# Shaping a nanobody against an Hfq-related protein

The target is an Hfq-related domain-containing protein from Gloeobacterales, possibly a single domain of it: MSPLDLSLPSTRYLQTLIRDQVPVQLTTLTGENLNGRLRWQDGECLCLACGDGEILLWRSAVATVRPRIA

The starting binder is a nanobody (VHH): QVQLVETGGGLVQAGGSLRLSCAASGRTASDYPLAWFRQAPGTEREFVALINSGGRANYADSVKGRFVISRDNDKNMAYLQMNSLKSEDTAIYYCGAFNRSSGIIRLRYDGVDYWGQGTQVTVSS

A model of the two together, with the target as the first chain:
Amino acid sequence: MSPLDLSLPSTRYLQTLIRDQVPVQLTTLTGENLNGRLRWQDGECLCLACGDGEILLWRSAVATVRPRIA
Amino acid sequence: QVQLVETGGGLVQAGGSLRLSCAASGRTASDYPLAWFRQAPGTEREFVALINSGGRANYADSVKGRFVISRDNDKNMAYLQMNSLKSEDTAIYYCGAFNRSSGIIRLRYDGVDYWGQGTQVTVSS
């Protein structure tokens, strides 16, 4: 298991989205769009809180994470 | 196909400890994230803890700090050490496995691909 690498700007950016509970749209490599708020991250995964519960996504399955425009 | 068998359930006094085991077998069983869910009468199965193949654990808030999930990939076993048990922990505990081929799993009962038969845990006061 890889530890969380806080030296990466992408990791630090995701941490700000988690800290501020920013609504995001996450797009998977298969093209699925998921809307929610990031709960946590580690070296392999993101956890997204969506309507009915939490979704665990491997970073390798994530294409984009974008703040949602309200 | 993945087969899951839970063991270790039983009756325990409040404040006590119990360790559950889940034996996973079948094709590529070591590649599956394994999780524990539980169900009290009249409720949906609720997520308790998950451990991925790399050993990273995730817990429901209600058990964090009291339960520890661990895994032995060589034996395809997952374990749930339950400490400081409370009467509200009384439930049937199920081992579940997630197919992660998409790289996405839902931490809800309807996101589980394979279930064990369950093991009863009863916490008495």
């Amino acid at each position: 298991m890889s530890p969380l690498d806080l030296s990466l700007p992408s990791t630090r950016y995701l941490q700000t989205l988690i800290r501020d509970q920013v609504p995001v749209q996450l797009t998977t490599l298969t093209g699925e769009n998921l809307n929610g708020r990031l709960r946590w991250q580690d070296g392999e995964c993101l956890c997204l809180a969506c309507g009915d519960g939490e979704i665990l996504l491997w970073r390798s399955a994530v294409a984009t994470v974008r703040p949602r425009i309200a | 196909q993945v087969q899951l068998v839970e063991t270790g359930g039983g009756l325990v006094q409040a404040g006590g400890s119990l360790r559950l085991s889940c034996a996973a077998s079948g094709r590529t069983a070591s590649d599956y994230p394994l999780a524990w869910f539980r169900q009290a009468p009249g409720t949906e199965r609720e997520f308790v803890a998950l451990i991925n193949s790399g050993g990273r654990a995730n817990y429901a808030d209600s058990v964090k700090g009291r339960f520890v999930i661990s895994r032995d990939n060589d034996k395809n076993m997952a374990y749930l050490q339950m400490n400081s048990l409370k009467s509200e922990d009384t439930a049937i505990y199920y081992c579940g496995a997630f197919n992660r081929s998409s790289g996405i799993i839902r931490l809800r009962y309807d996101g589980v691909d394979y279930w064990g038969q369950g093991t009863q845990v009863t916490v008495s006061s």

Residues are numbered sequentially along each chain, without an antibody numbering scheme. All structures and outcomes here are computed, and none has been confirmed by experiment.

The site centres on a target strand running from E54 to W58. The binder's CDR3 lies alongside it, with G103, I105 and L107 making backbone hydrogen bonds to target W58, L56 and E54, respectively. CDR3 arginines pair with target E32 and D52, while CDR2 reaches target M1, W40 and D42. Each candidate is built on the current lead, the best design so far, and compared with it.

## Candidate 1: R108N

In the starting design, binder R108 in CDR3 lies against target D52 and forms a salt bridge with it. The R108N variant's predicted affinity sinks far below that of the current lead.

The variant has no reliable modelled pose, so its contacts cannot be read. Asparagine is short and neutral, and the lost charge pair with this target loop is a likely cause.

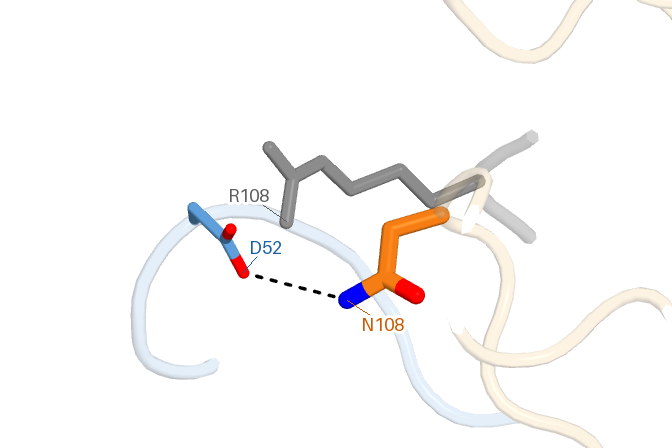
R108N beside target D52, with the old side chain gray, the new one orange and target residues blue. Only one of the repeated predictions is pictured each time, with dashes for its possible hydrogen bonds; the discussion ignores those that don't recur across predictions.

## Candidate 2: R106Q

Binder R106, also in CDR3, makes a salt bridge with target E32 and rests on target I55. When R106Q is introduced into the current lead, predicted binding is greatly weakened.

No dependable arrangement of the complex emerges. Glutamine can donate hydrogen bonds, but it lacks arginine's charge and reach, which probably matter for pairing with E32.

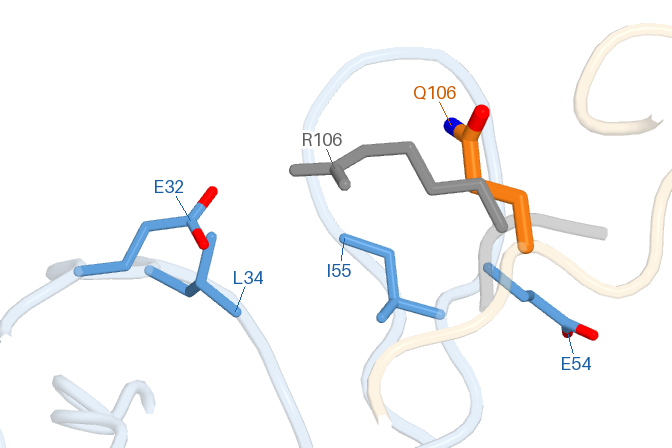
R106Q with target E32, L34, E54 and I55.

## Candidate 3: I105V

Binder I105 sits in the middle of the paired strand, hydrogen bonding to the backbone of target L56 and touching its side chain. If I105V is introduced, binding is expected to stay about the same.

Valine keeps the backbone bond and leans on target W58 instead, while binder R56 loses touch with target M1. Both side chains are β-branched and suit a strand, which may explain the even trade. The current lead stays.

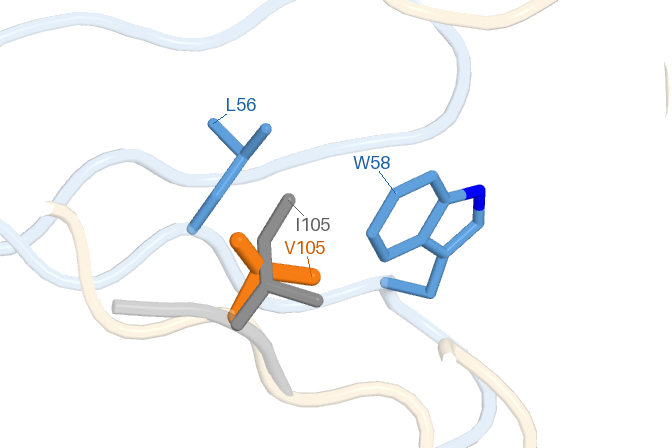
I105V with target L56 and W58.

## Candidate 4: R106V

This change returns to binder R106, the partner of target E32 and I55. With R106V, the binder ends up binding far worse in the prediction.

The complex cannot be modelled with confidence. Since neither polar glutamine nor hydrophobic valine substitutes here, the long, positively charged side chain appears to be what counts.

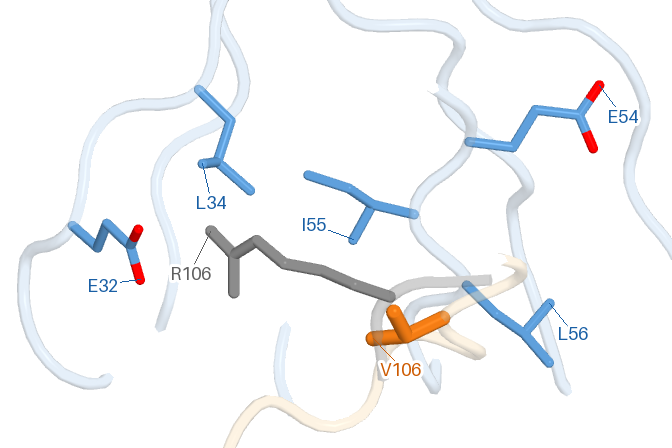
R106V, laid onto the earlier design's pose, with target E32, L34, E54, I55 and L56.

## Candidate 5: G103E

Binder G103 begins the CDR3 pairing with a backbone hydrogen bond to target W58. Under G103E, the computed affinity moves sharply downward.

The binder's placement becomes uncertain. Glycine fits tight spaces and adopts backbone angles that other residues resist. Glutamate may disturb that fit, and it also brings negative charge to an acidic site.

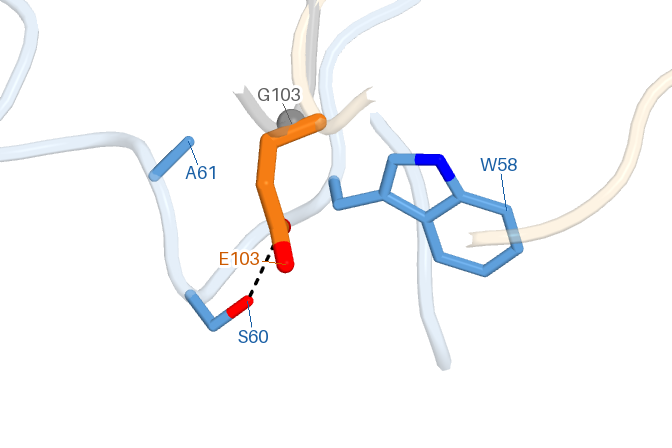
G103E with target W58, S60 and A61.

## Candidate 6: I105W

Binder I105 meets target L56 through both backbone and side chain. The I105W variant's affinity is predicted to fall well below the current lead's.

There is no trustworthy pose to inspect. Isoleucine and valine both work here, so tryptophan's large ring probably crowds the space by target L56 and W58.

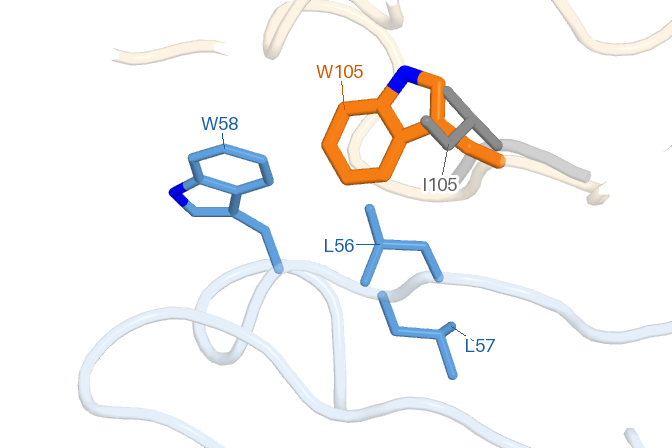
I105W with target L56, L57 and W58.

## Candidate 7: I105V+L107V

Binder I105 pairs with target L56, and binder L107 continues the strand, bonding to the backbone of target E54 and lying against that residue. When I105V+L107V is introduced, modelled binding is improved, and this becomes the current lead.

Both backbone bonds survive, with V105 on target W58 and V107 still on target E54. Binder R56 gains target W40 but loses its M1 contact and its salt bridge to D42. Because I105V alone is neutral, the gain points to L107V, by itself or in concert with I105V. Valine's preference for strands may steady the pairing, though the contacts give no clear explanation.

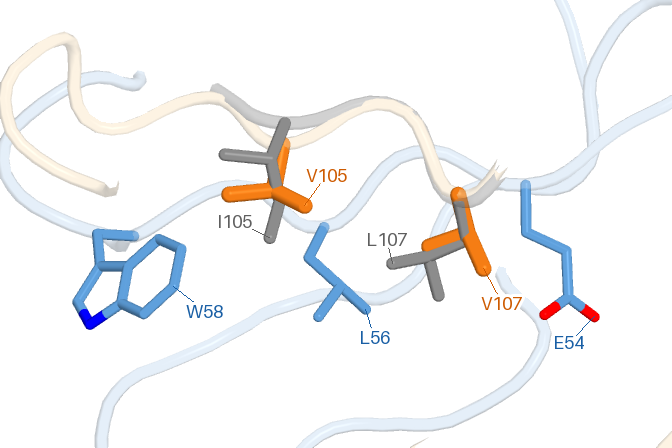
I105V+L107V with target E54, L56 and W58.

## Candidate 8: G54T

Binder G54 in CDR2 only grazes target M1. If G54T is introduced, binding is predicted to improve, and the change is carried forward.

Threonine settles against target M1, D42 and E44 and hydrogen bonds to D42. A small side chain with a hydroxyl plausibly suits this acidic turn, filling space that glycine leaves empty.

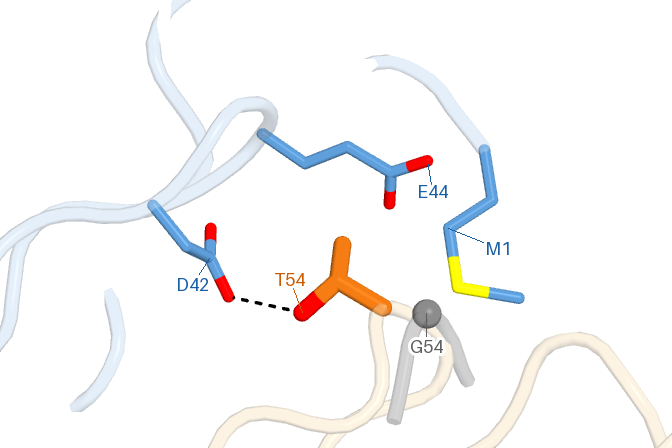
G54T with target M1, D42 and E44.

## Candidate 9: V107H

Binder V107 holds the end of the strand pairing against target E54. With V107H, the binder is expected to end up binding much worse.

The prediction gives no convincing complex. Histidine is bulkier than valine and less inclined to form strands, so its ring may unsettle the backbone pairing.

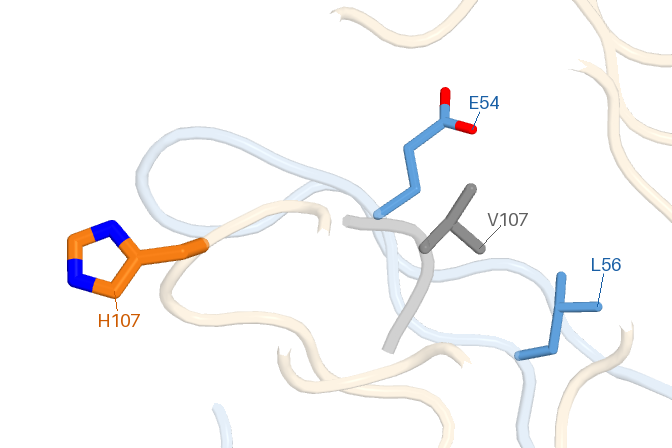
V107H, laid onto the earlier design's pose, with target E54 and L56.

## Candidate 10: L50I

Binder L50 in CDR2 makes hydrophobic contact with target L56. Under L50I, the predicted affinity moves downward.

Isoleucine hardly reaches target L56. It has the same atoms as leucine but branches nearer the backbone, suggesting that this contact depends on shape as well as hydrophobicity.

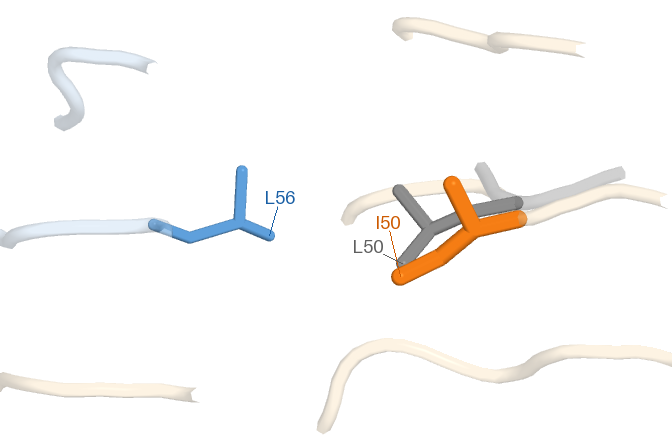
L50I with target L56.

## Candidate 11: P33L+G103D

In the current lead, binder P33 in CDR1 rests on target L56 and W58, and binder G103 bonds to the backbone of W58. The P33L+G103D variant's computed affinity sinks far below the current lead's.

No reliable pose results, and the two effects cannot be separated. Aspartate at 103 could repeat the trouble seen with glutamate, while leucine at 33 could crowd the hydrophobic patch or alter the loop.

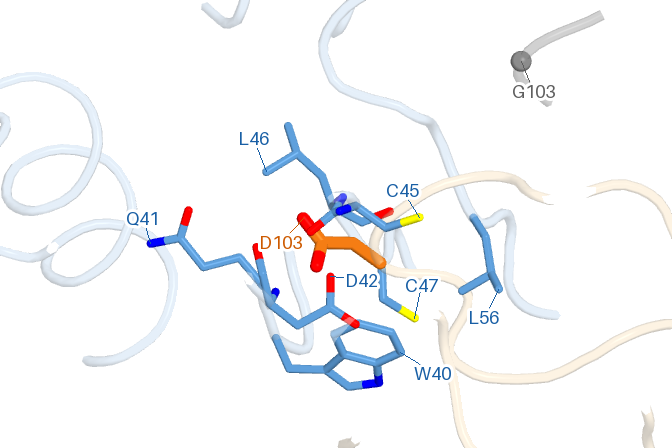
The G103D change, laid onto the earlier design's pose, with target residues including W40, D42, C45 and L56.

## Candidate 12: R56N

Binder R56 in CDR2 now lies against target W40 and D42. When R56N is introduced into the current lead, predicted binding is weakened.

Asparagine keeps the W40 contact and hydrogen bonds to D42. Binder N58 picks up target E54, while binder T54 loses target E44. The new hydrogen bond apparently does not make up for that loss and for the removal of positive charge near the acidic turn.

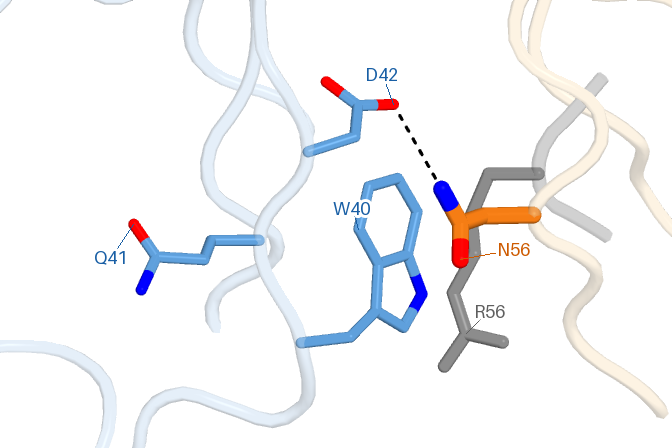
R56N with target W40, Q41 and D42.

## Candidate 13: P33I+V105L

Binder P33 touches target L56 and W58, while binder V105 bonds to the backbone of L56 and leans on W58. If P33I+V105L is introduced, binding is expected to weaken greatly.

The model finds no secure placement. Both changes add bulk at the same patch, and leucine gives up the β-branching shared by the residues tolerated at 105. Either change could be responsible.

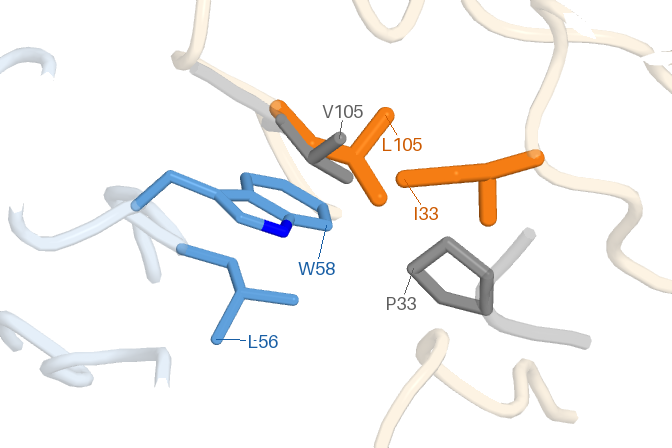
P33I+V105L with target L56 and W58.

## Candidate 14: N52Q

Binder N52 in CDR2 hydrogen bonds to target D42 in the current lead. With N52Q, the binder ends up binding about as well as before in the prediction.

Glutamine trades that bond for contact with target L56, which binder V107 now touches too. Binder T54 loses its hold on target D42 and E44. Hydrophobic gains seem to offset polar losses, and the change is not kept.

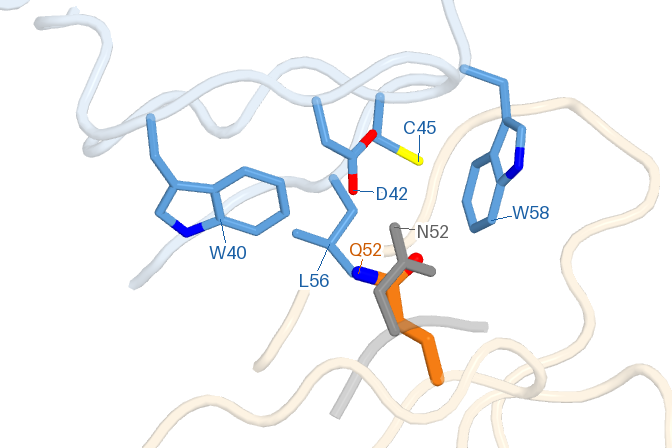
N52Q with target W40, D42, C45, L56 and W58.

## Candidate 15: R100I

Binder R100 in CDR3 lies on target W58 and, in the current lead, forms a salt bridge with target E44. Under R100I, the modelled affinity moves downward.

Isoleucine still touches W58, but the salt bridge is gone, and binder T54 no longer rests against target D42 or E44. Hydrophobic contact alone seems to do only part of arginine's job.

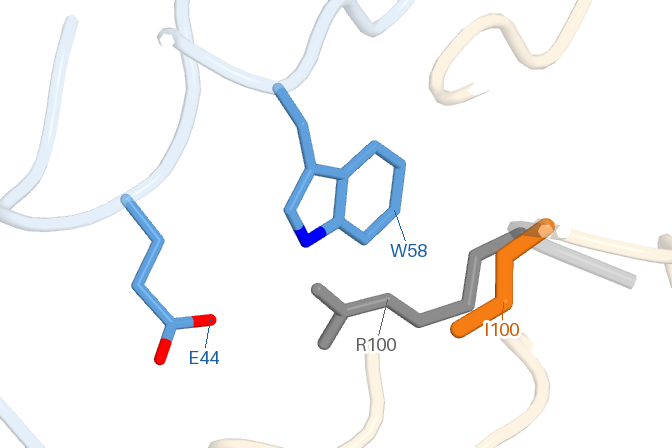
R100I with target E44 and W58.

## Candidate 16: N52R

This change revisits binder N52 and its hydrogen bond to target D42. The N52R variant's predicted affinity rises above that of the current lead, which it replaces.

Arginine forms salt bridges with target D42 and E44 and lies against target C45, L56 and W58. Binder T54 shifts its hydrogen bond from D42 to E44. Binder R56 leaves target W40, touches E44 and bonds to the backbone of target S2. Glutamine reaches the hydrophobic patch without a net gain, so arginine's advantage probably comes from serving that patch and the acidic turn together.

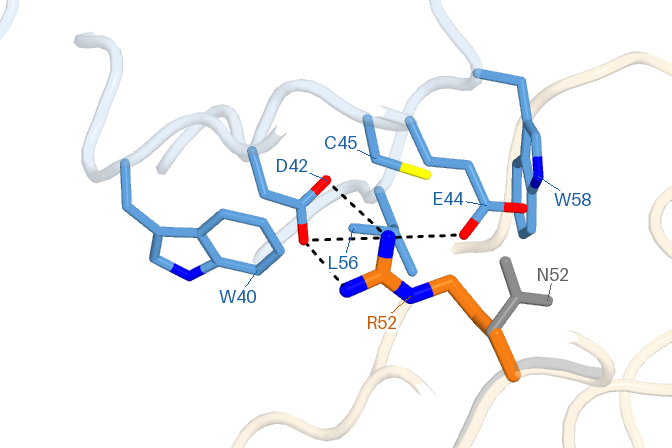
N52R, with the two designs superposed, among target W40, D42, E44, C45, L56 and W58.

## Candidate 17: T54S+S102N

Binder T54 touches and hydrogen bonds to target E44, while binder S102 in CDR3 only brushes target A61. When T54S+S102N is introduced, computed binding is left essentially unchanged.

Serine keeps the hydrogen bond with less surface contact, and N102 meets target T30. The hydroxyl may be what matters most at 54, but the changes could also be cancelling each other. Neither is carried forward.

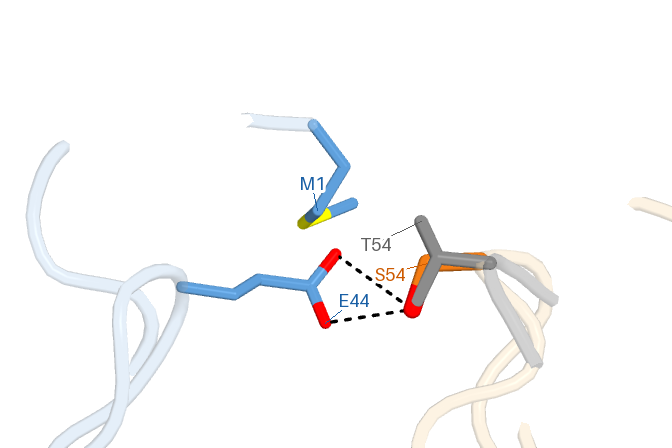
The T54S change with target M1 and E44.

## Candidate 18: V107Y

Binder V107 lies against target E54 and bonds to its backbone. If V107Y is introduced, binding is predicted to weaken greatly.

Tyrosine keeps those contacts and reaches target L56, but binder L50 loses its own contact with that residue. The ring may displace L50, although the contacts do not fully explain so large a drop. As with histidine, a ring appears to suit this position poorly.

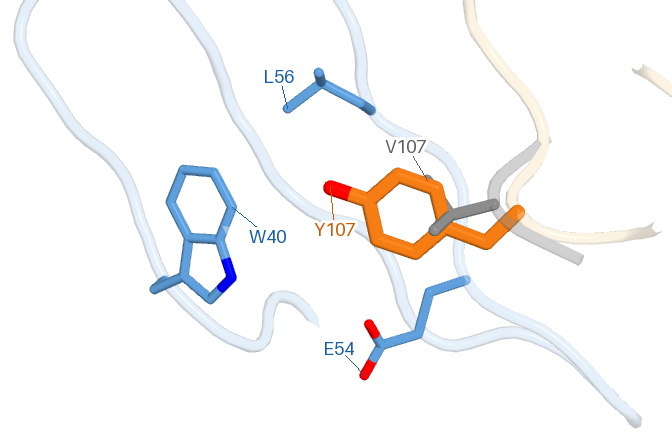
V107Y with target W40, E54 and L56.

## What this target wants from a binder

The best design overall is candidate 16, which carries N52R+G54T+I105V+L107V. It has a confidently modelled interface and is predicted to bind far better than the starting design.

Its sequence is: QVQLVETGGGLVQAGGSLRLSCAASGRTASDYPLAWFRQAPGTEREFVALIRSTGRANYADSVKGRFVISRDNDKNMAYLQMNSLKSEDTAIYYCGAFNRSSGIVRVRYDGVDYWGQGTQVTVSS

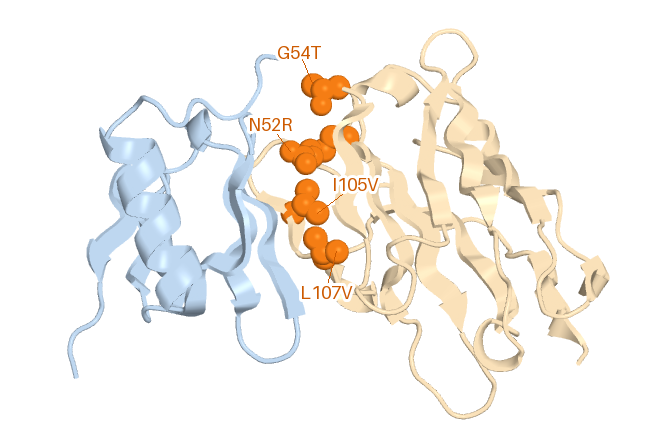
The final complex, with the target pale blue, the binder pale orange and the side chains that differ from the start as orange spheres.

The predictions favor a CDR3 that pairs backbone to backbone with the target's E54 to W58 strand. That means glycine at binder position 103, valine or isoleucine at 105, and compact valine at 107. Binder L50 and P33 add contact with target L56 and W58. Leucine is preferred to isoleucine at 50, and proline is the cautious choice at 33, where replacements appear only in double changes.

Around this core, the predictions favor positive charge. Binder R52 bridges target D42 and E44, helped by a small hydroxyl-bearing residue at binder position 54, and binder R106 pairs with target E32. Binder R56, R100 and R108 are also worth keeping, although the salt bridges they make in earlier designs are not seen in the final model.

The changes to avoid, by these predictions, are neutral replacements for arginine at binder positions 56, 100, 106 and 108, acidic residues at 103, and bulky rings at 105 or 107.